Scientist: The target is a bacterial GIY-YIG domain-containing protein, with this sequence: MFYEEEKNLNAQFQKVKDNFFETLKEKMPFFHKGMWYLYVLKLEYDYIYVGITSNPRKRIKNHFFGNSAKITQKFMPLEVLDIIECRPVRAEPEQIEDNVTEHLFNSYGRDNVFGGKYCNTKK

The starting minibinder is: SEEERRRYRLGMLFNRVQVAIRKARAAIAAGDPSAEAKLEALESTKESVLRQGAEGPTPEGLDQISRNLRAAQ

Computed backbone of the complex, before any changes:
């Protein structure tokens, strides 16, 4: 019944993936092994997700196309807003500093910002 | 553009529904009877995705698909 539309949607999803990888190249033209990266994602309903990772390409790809965080499974990522190189990697990721979280709250609204394990987004 | 954003969301939802269907089918094959009801809901959700593609995606239609997908998992 929907065979032609299923082919169209497969092609559309391929375009989504291609655009995602093009965007990653633009947002992160340089990648340095052994660094923590802070990243900010725009989700459905104008929600914001902030995270920290030593492997931004893999982690952000998993938010978009794989299994990652409950919140990005509930509200799909629409755009990578920023990727910021932080400090060298140690055994554990650094906690995101409060001034970064406060800036995001002021920019996007406290109720709209979510974060992973190493982000203090308690309001 | 808004049409491009809606088509982006539709493509993402299509992928997530198909991944969920594959997982439900694997669970059925592994002997989990609770996965049969999930598969039925996911197949219905997939039909909604296909209909949105054929008729032109709307924000309301996409939001409903997103809710149905969450509920079926």
């Amino acid at each position: 019944m929907f065979y032609e539309e299923e082919k169209n949607l497969n092609a559309q999803f391929q375009k989504v993936k291609d655009n995602f990888f093009e965007t990653l190249k633009e947002k992160m033209p340089f990648f340095h092994k052994g660094m923590w990266y802070l990243y900010v994602l725009k989700l459905e309903y104008d929600y914001i997700y902030v995270g920290i990772t030593s492997n931004p390409r893999k982690r952000i790809k998993n938010h978009f196309f794989g299994n990652s965080a409950k919140i990005t499974q509930k509200f799909m990522p629409l755009e990578v807003l920023d990727i910021i190189e932080c400090r060298p990697v140690r055994a554990e990721p650094e906690q995101i500093e409060d001034n970064v979280t406060e800036h995001l709250f002021n920019s996007y609204g406290r109720d709209n910002v979510f974060g992973g394990k190493y982000c203090n987004t308690k309001k | 553009s808004e049409e491009e954003r809606r088509r982006y969301r539709l493509g993402m939802l299509f992928n997530r529904v198909q991944v969920a269907i594959r997982k439900a089918r694997a669970a059925i094959a592994a002997g989990d009877p609770s996965a049969e009801a999930k598969l039925e809901a996911l197949e219905s959700t997939k039909e909604s995705v296909l209909r949105q593609g054929a008729e032109g995606p709307t924000p309301e239609g996409l939001d409903q698909i997103s809710r149905n997908l969450r509920a079926a998992q």

Colleague: All the structures and outcomes here are computed predictions, not measurements.

Scientist: How would you characterise mutating the binder's arginine 16 to glutamine?

Colleague: Predicted binding is greatly impaired. Arg16, in the first helix, hydrogen-bonds to the target backbone at His63, Thr72 and Gln73 and rests against Met76. With glutamine, no reliable pose emerges. The shorter, neutral side chain probably cannot bridge those backbone groups.

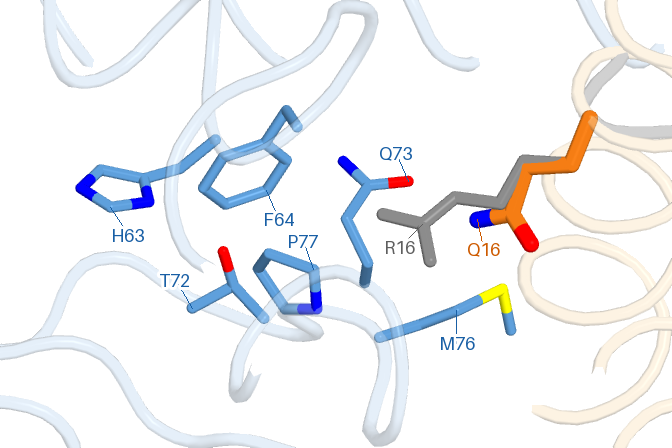
Arginine 16 to glutamine, overlaid on the earlier pose near the target's His63, Thr72 and Gln73, with the old side chain gray, the new one orange and target residues blue. Each close-up shows one of several predicted models, with close polar atoms joined by dashes; a bond that most other predictions lack is treated as absent in the text.

Scientist: Would arginine 9 to tyrosine, methionine 12 to phenylalanine and serine 66 to arginine together mature affinity?

Colleague: No, predicted affinity erodes. Tyr9 trades a salt bridge with the target's Glu44 for a hydrogen bond, while Arg66, in the third helix, forms its own bridge to Glu44. Phe12 keeps methionine's hydrophobic partners, but the binder's Tyr8 loses the target's Leu78. No single mutation can be blamed.

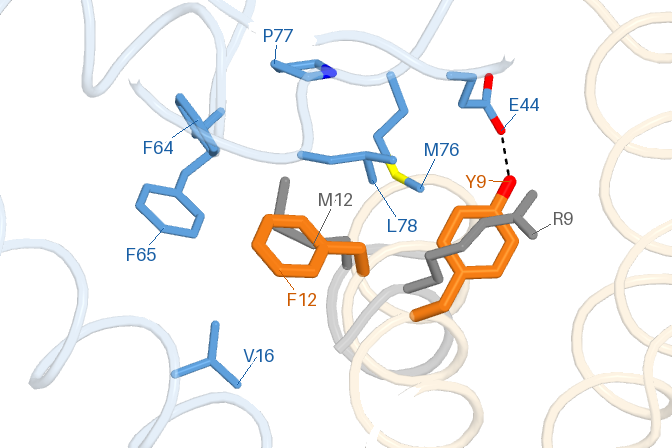
Methionine 12 to phenylalanine and arginine 9 to tyrosine, with the target's Glu44, Phe64, Phe65 and Met76.

Scientist: Would glutamine 18 to phenylalanine hurt how the binder sticks?

Colleague: Yes, it's predicted to hurt badly, leaving the binder's placement uncertain. Gln18, in the first helix, only grazes the target's Glu6 and Asn10. A bulky, nonpolar ring may fit poorly beside these polar residues.

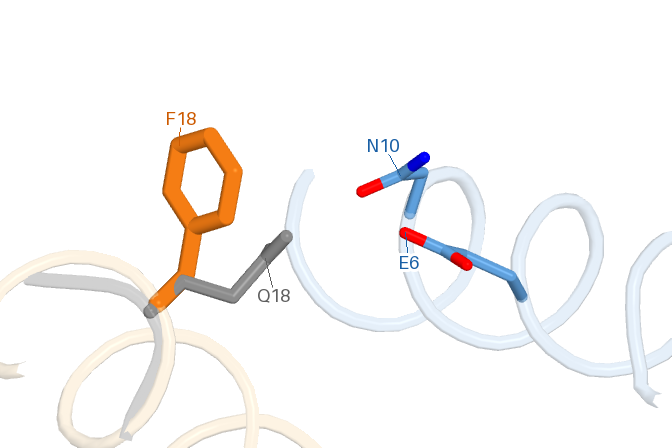
Glutamine 18 to phenylalanine, overlaid on the earlier pose beside the target's Glu6 and Asn10.

Scientist: What is the outcome of phenylalanine 14 to methionine?

Colleague: Impaired binding is predicted. Phe14 lies against Glu6, Leu9 and Asn10 on a target helix. Methionine loses Asn10, although the binder's Gln18 gains a hydrogen bond to Glu6. The broad ring seems to cover this surface better than a flexible chain.

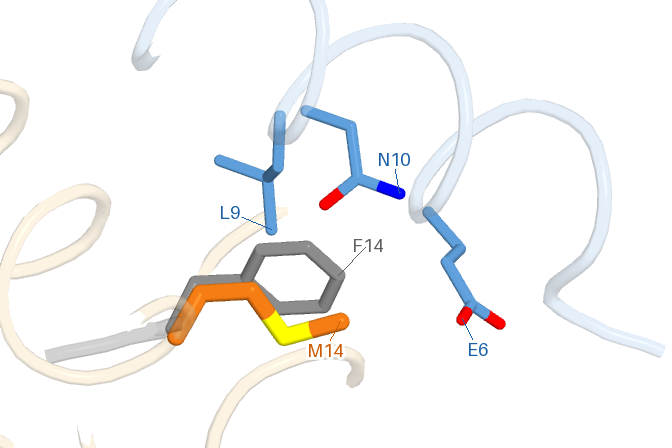
Phenylalanine 14 to methionine, with the target's Glu6, Leu9 and Asn10.

Scientist: Does methionine 12 to lysine count as affinity-maturing?

Colleague: No, modelled affinity falls sharply, and there is no dependable pose. Met12 nestles among the target's Val16, Phe64, Phe65 and Met76. Burying a charge in that hydrophobic patch is probably costly.

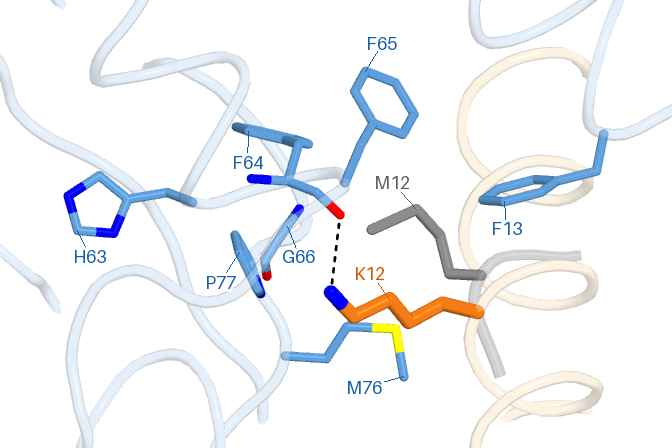
Methionine 12 to lysine, near the target's Phe64, Phe65 and Met76.

Scientist: Would asparagine 15 to phenylalanine weaken the hold?

Colleague: Yes, it's expected to weaken it greatly. Asn15 sits against the target's Phe13. The ring also touches the target's Leu9, Gln12 and Met76, but the binder adopts a different pose, which suggests the original arrangement has no room for it.

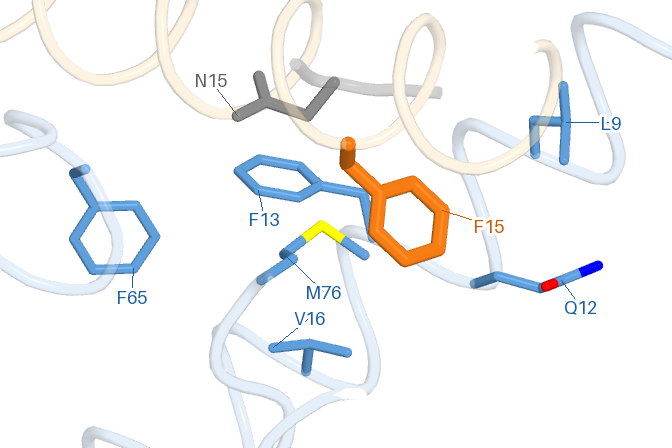
Asparagine 15 to phenylalanine, with the target's Leu9, Gln12, Phe13 and Met76.

Scientist: Characterise tyrosine 8 to leucine, methionine 12 to glutamine and leucine 13 to serine in one step.

Colleague: Predicted binding is severely impaired, with no trustworthy pose. Originally, Tyr8 touches the target's Val16 and Leu78 and hydrogen-bonds to the Pro77 backbone, while Met12 and Leu13 both meet Met76. Removing so much hydrophobic surface from the first helix is a likely cause, though each mutation's share is unknown.

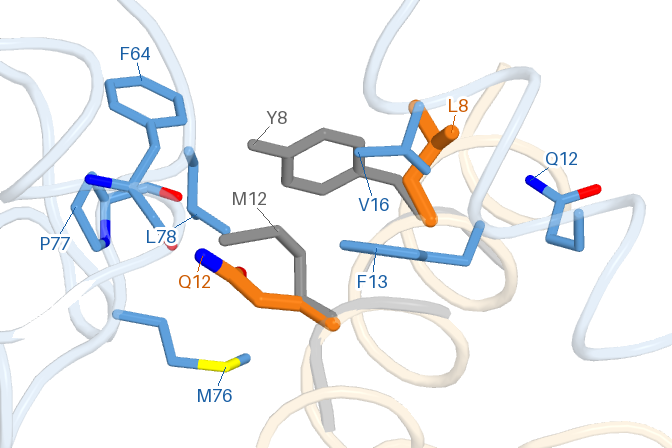
Methionine 12 to glutamine and tyrosine 8 to leucine, overlaid on the earlier pose near the target's Val16, Met76, Pro77 and Leu78.

Scientist: Is asparagine 15 to leucine an affinity-maturing mutation?

Colleague: No, it lowers predicted affinity. Leucine keeps the target's Phe13 and adds Val16 and Phe65, but the binder's Tyr8 and Met12 both lose Val16. As with phenylalanine, extra hydrophobic bulk here appears to disturb the surrounding fit.

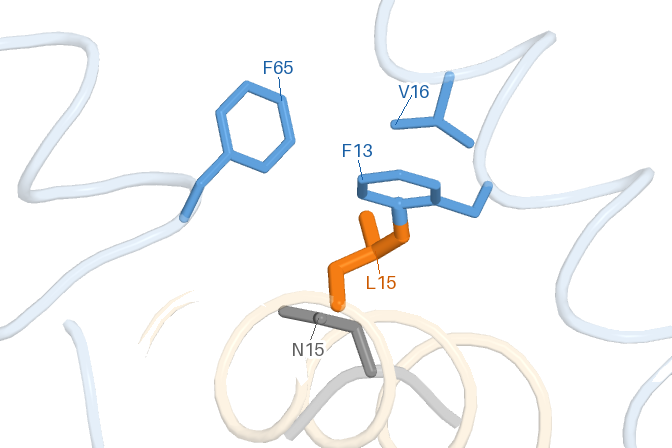
Asparagine 15 to leucine, with the target's Phe13, Val16 and Phe65.

Scientist: Would arginine 9 to aspartate hurt?

Colleague: Yes, heavily, according to the prediction. Arg9 pairs with Glu44 on a target strand and leans on Met76. Aspartate makes no lasting contact, and the binder's Tyr8 loses the target's Leu78. Its negative charge is probably repelled by Glu44.

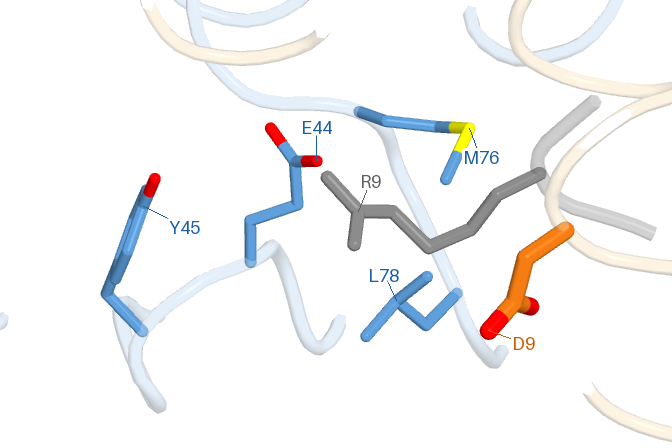
Arginine 9 to aspartate, with the target's Glu44, Met76 and Leu78.

Scientist: How do arginine 9 to isoleucine, phenylalanine 14 to valine and lysine 23 to tyrosine fare together?

Colleague: Predicted binding is essentially unchanged, so the starting design stays. Ile9 gives up the salt bridge, and Val14 retains only the target's Leu9. Meanwhile, Tyr23 packs against and hydrogen-bonds to Asn67, a target loop residue that lysine merely brushes, and the binder's Gln18 bonds to the target's Asn10. The gains may offset the losses, so neither Arg9 nor Phe14 looks indispensable.

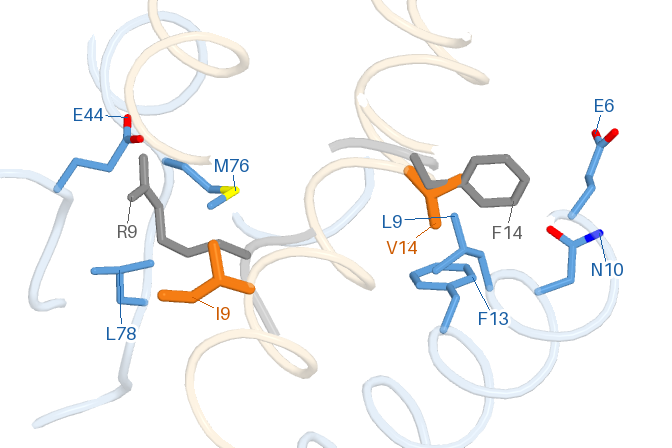
Phenylalanine 14 to valine and arginine 9 to isoleucine, with the target's Leu9, Asn10, Glu44 and Met76.

Scientist: Would affinity mature with arginine 16 to valine, leucine 50 to methionine and arginine 70 to valine?

Colleague: No, computed affinity declines. Valine at binder position 16 loses arginine's backbone hydrogen bonds, and Val70 still touches the target's Lys74 but no longer bonds to its backbone. Met50, in the second helix, keeps the target's Phe2 and Glu6 but loses Glu5. The missing bonds plausibly matter, but the contacts don't explain why this is milder than glutamine 16 alone.

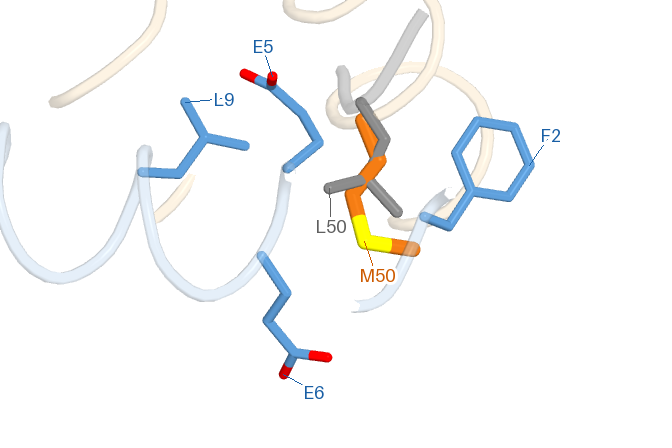
Leucine 50 to methionine, with the target's Phe2, Glu5 and Glu6.

Scientist: Would arginine 9 to glutamine, lysine 23 to leucine and aspartate 63 to isoleucine loosen the grip?

Colleague: Yes, a large loss is predicted, with no convincing pose. The mutations remove the charge that pairs with the target's Glu44 and the side chain that hydrogen-bonds to its Tyr45. Losing both neighbouring links may be too much, though a contribution from Leu23 can't be excluded.

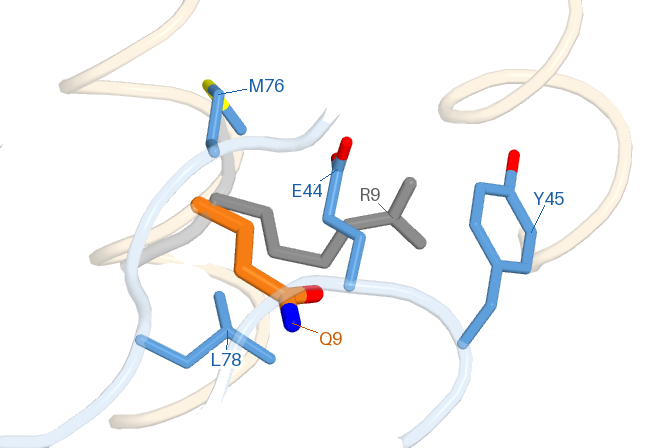
Arginine 9 to glutamine, overlaid on the earlier pose near the target's Glu44, Tyr45 and Met76.

Scientist: What is the outcome of arginine 7 to threonine, phenylalanine 14 to isoleucine and arginine 16 to leucine?

Colleague: Modelled binding is much poorer. Thr7 settles against the target's Gln12 and Val16, but Ile14 keeps only its Leu9, and Leu16 finds no stable partner. That fits a need for arginine at 16, although this step doesn't isolate it.

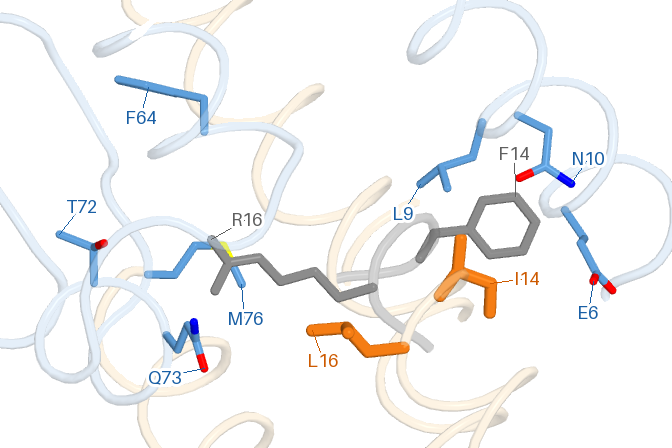
Phenylalanine 14 to isoleucine and arginine 16 to leucine, with the target's Leu9, Thr72, Gln73 and Met76.

Scientist: Would you call valine 19 to lysine affinity-maturing?

Colleague: Yes, predicted affinity improves, and this becomes the best design so far. Val19, in the first helix, has no consistent contact with the target. Lysine hydrogen-bonds to the backbone of the target's Phe65. Its length and amino group probably let it add a bond that valine cannot make.

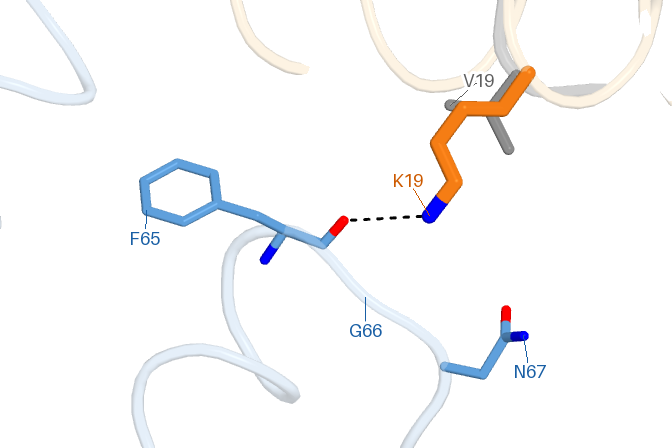
Valine 19 to lysine, with the target's Phe65, Gly66 and Asn67.

Scientist: With Lys19 carried forward, would tyrosine 8 to phenylalanine hurt?

Colleague: Yes, it's predicted to hurt. The ring keeps the target's Val16 and Leu78 and adds Phe64, while the binder's Met12 loses Val16. The missing hydroxyl may matter, but tyrosine shows no hydrogen bond in the best design so far, so the contacts don't settle the cause.

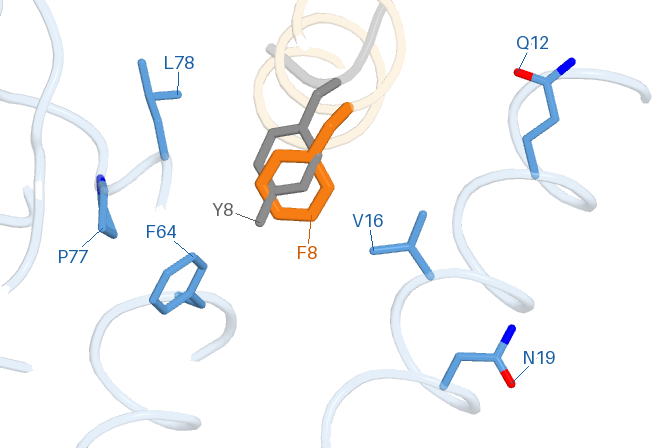
Tyrosine 8 to phenylalanine, with the target's Val16, Phe64 and Leu78.

Scientist: Characterise arginine 7 to threonine, tyrosine 8 to tryptophan and phenylalanine 14 to methionine together.

Colleague: Predicted binding is strongly impaired. Trp8 adds the target's Phe20, Phe64 and Phe65 and bonds to the Leu78 backbone, while Thr7 makes only glancing contact. However, Met14 again loses the target's Asn10, and the binder's Asp63 parts from Tyr45. Met14 is unfavorable alone in the starting design, so tryptophan need not be the culprit.

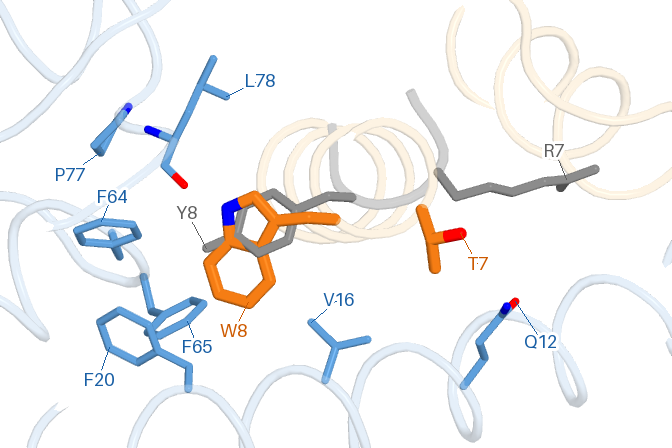
Tyrosine 8 to tryptophan and arginine 7 to threonine, with the target's Gln12, Val16, Phe20, Phe64 and Leu78.

Scientist: Would glycine 11 to leucine, glutamate 47 to serine and alanine 54 to proline mature affinity?

Colleague: Yes, predicted affinity rises, making this the best design so far. Leu11 packs against the target's Leu9 and Gln12, where glycine hardly reaches. Ser47 largely withdraws from the target's Phe2, and Pro54, in a loop, leaves its Glu5. The binder's Tyr8 and Gln18 gain hydrogen bonds to the Pro77 backbone and Asn10, respectively. Leucine may fill a gap and steady the first helix, but the credit belongs to the combination.

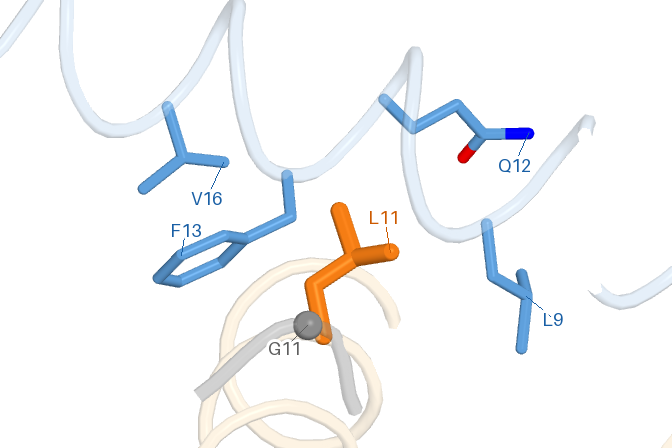
Glycine 11 to leucine, with the target's Leu9, Gln12 and Phe13.

Scientist: Which design is best overall?

Colleague: That one, carrying Leu11, Lys19, Ser47 and Pro54. It is predicted to bind far better than the start, with a confidently modelled interface. Its sequence is: SEEERRRYRLLMLFNRVQKAIRKARAAIAAGDPSAEAKLEALESTKSSVLRQGPEGPTPEGLDQISRNLRAAQ

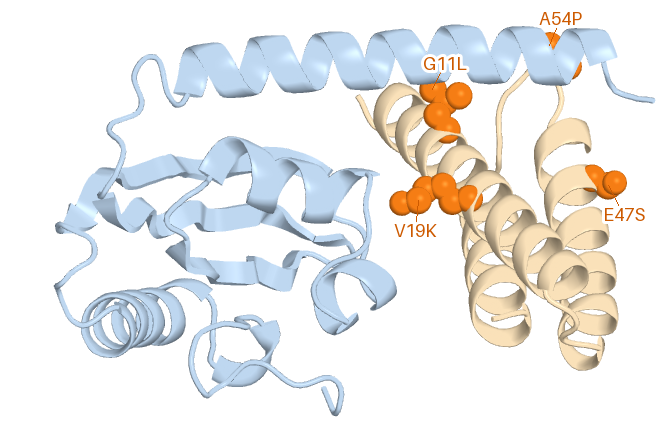
The whole final complex, with the target pale blue, the binder pale orange and side chains that differ from the start as orange spheres.

Scientist: So what does this target want from a binder?

Colleague: The predictions favor a first helix that combines hydrophobic packing with long, positive side chains. Met12 suits the target's Phe64, Phe65 and Met76 patch, with Tyr8 and Leu13 alongside. Phe14 covers the target's Leu9, as does Leu11 in the winning combination. Arg16 and Lys19 donate hydrogen bonds to the target backbone, and Arg9 pairs with its Glu44.

Elsewhere, the binder's Lys46, Leu50 and Arg51 meet the target around Phe2 and Glu6, and Asp63 bonds to its Tyr45, though none is tested alone.

The predictions argue against replacing Arg16, burying a charge at binder position 12, placing an acid at 9 or removing the hydroxyl at 8. They favor the existing polar residues at 15 and 18 over the bulky hydrophobic ones tried. Extra contacts are no guarantee, since several variants gain them and still lose predicted affinity.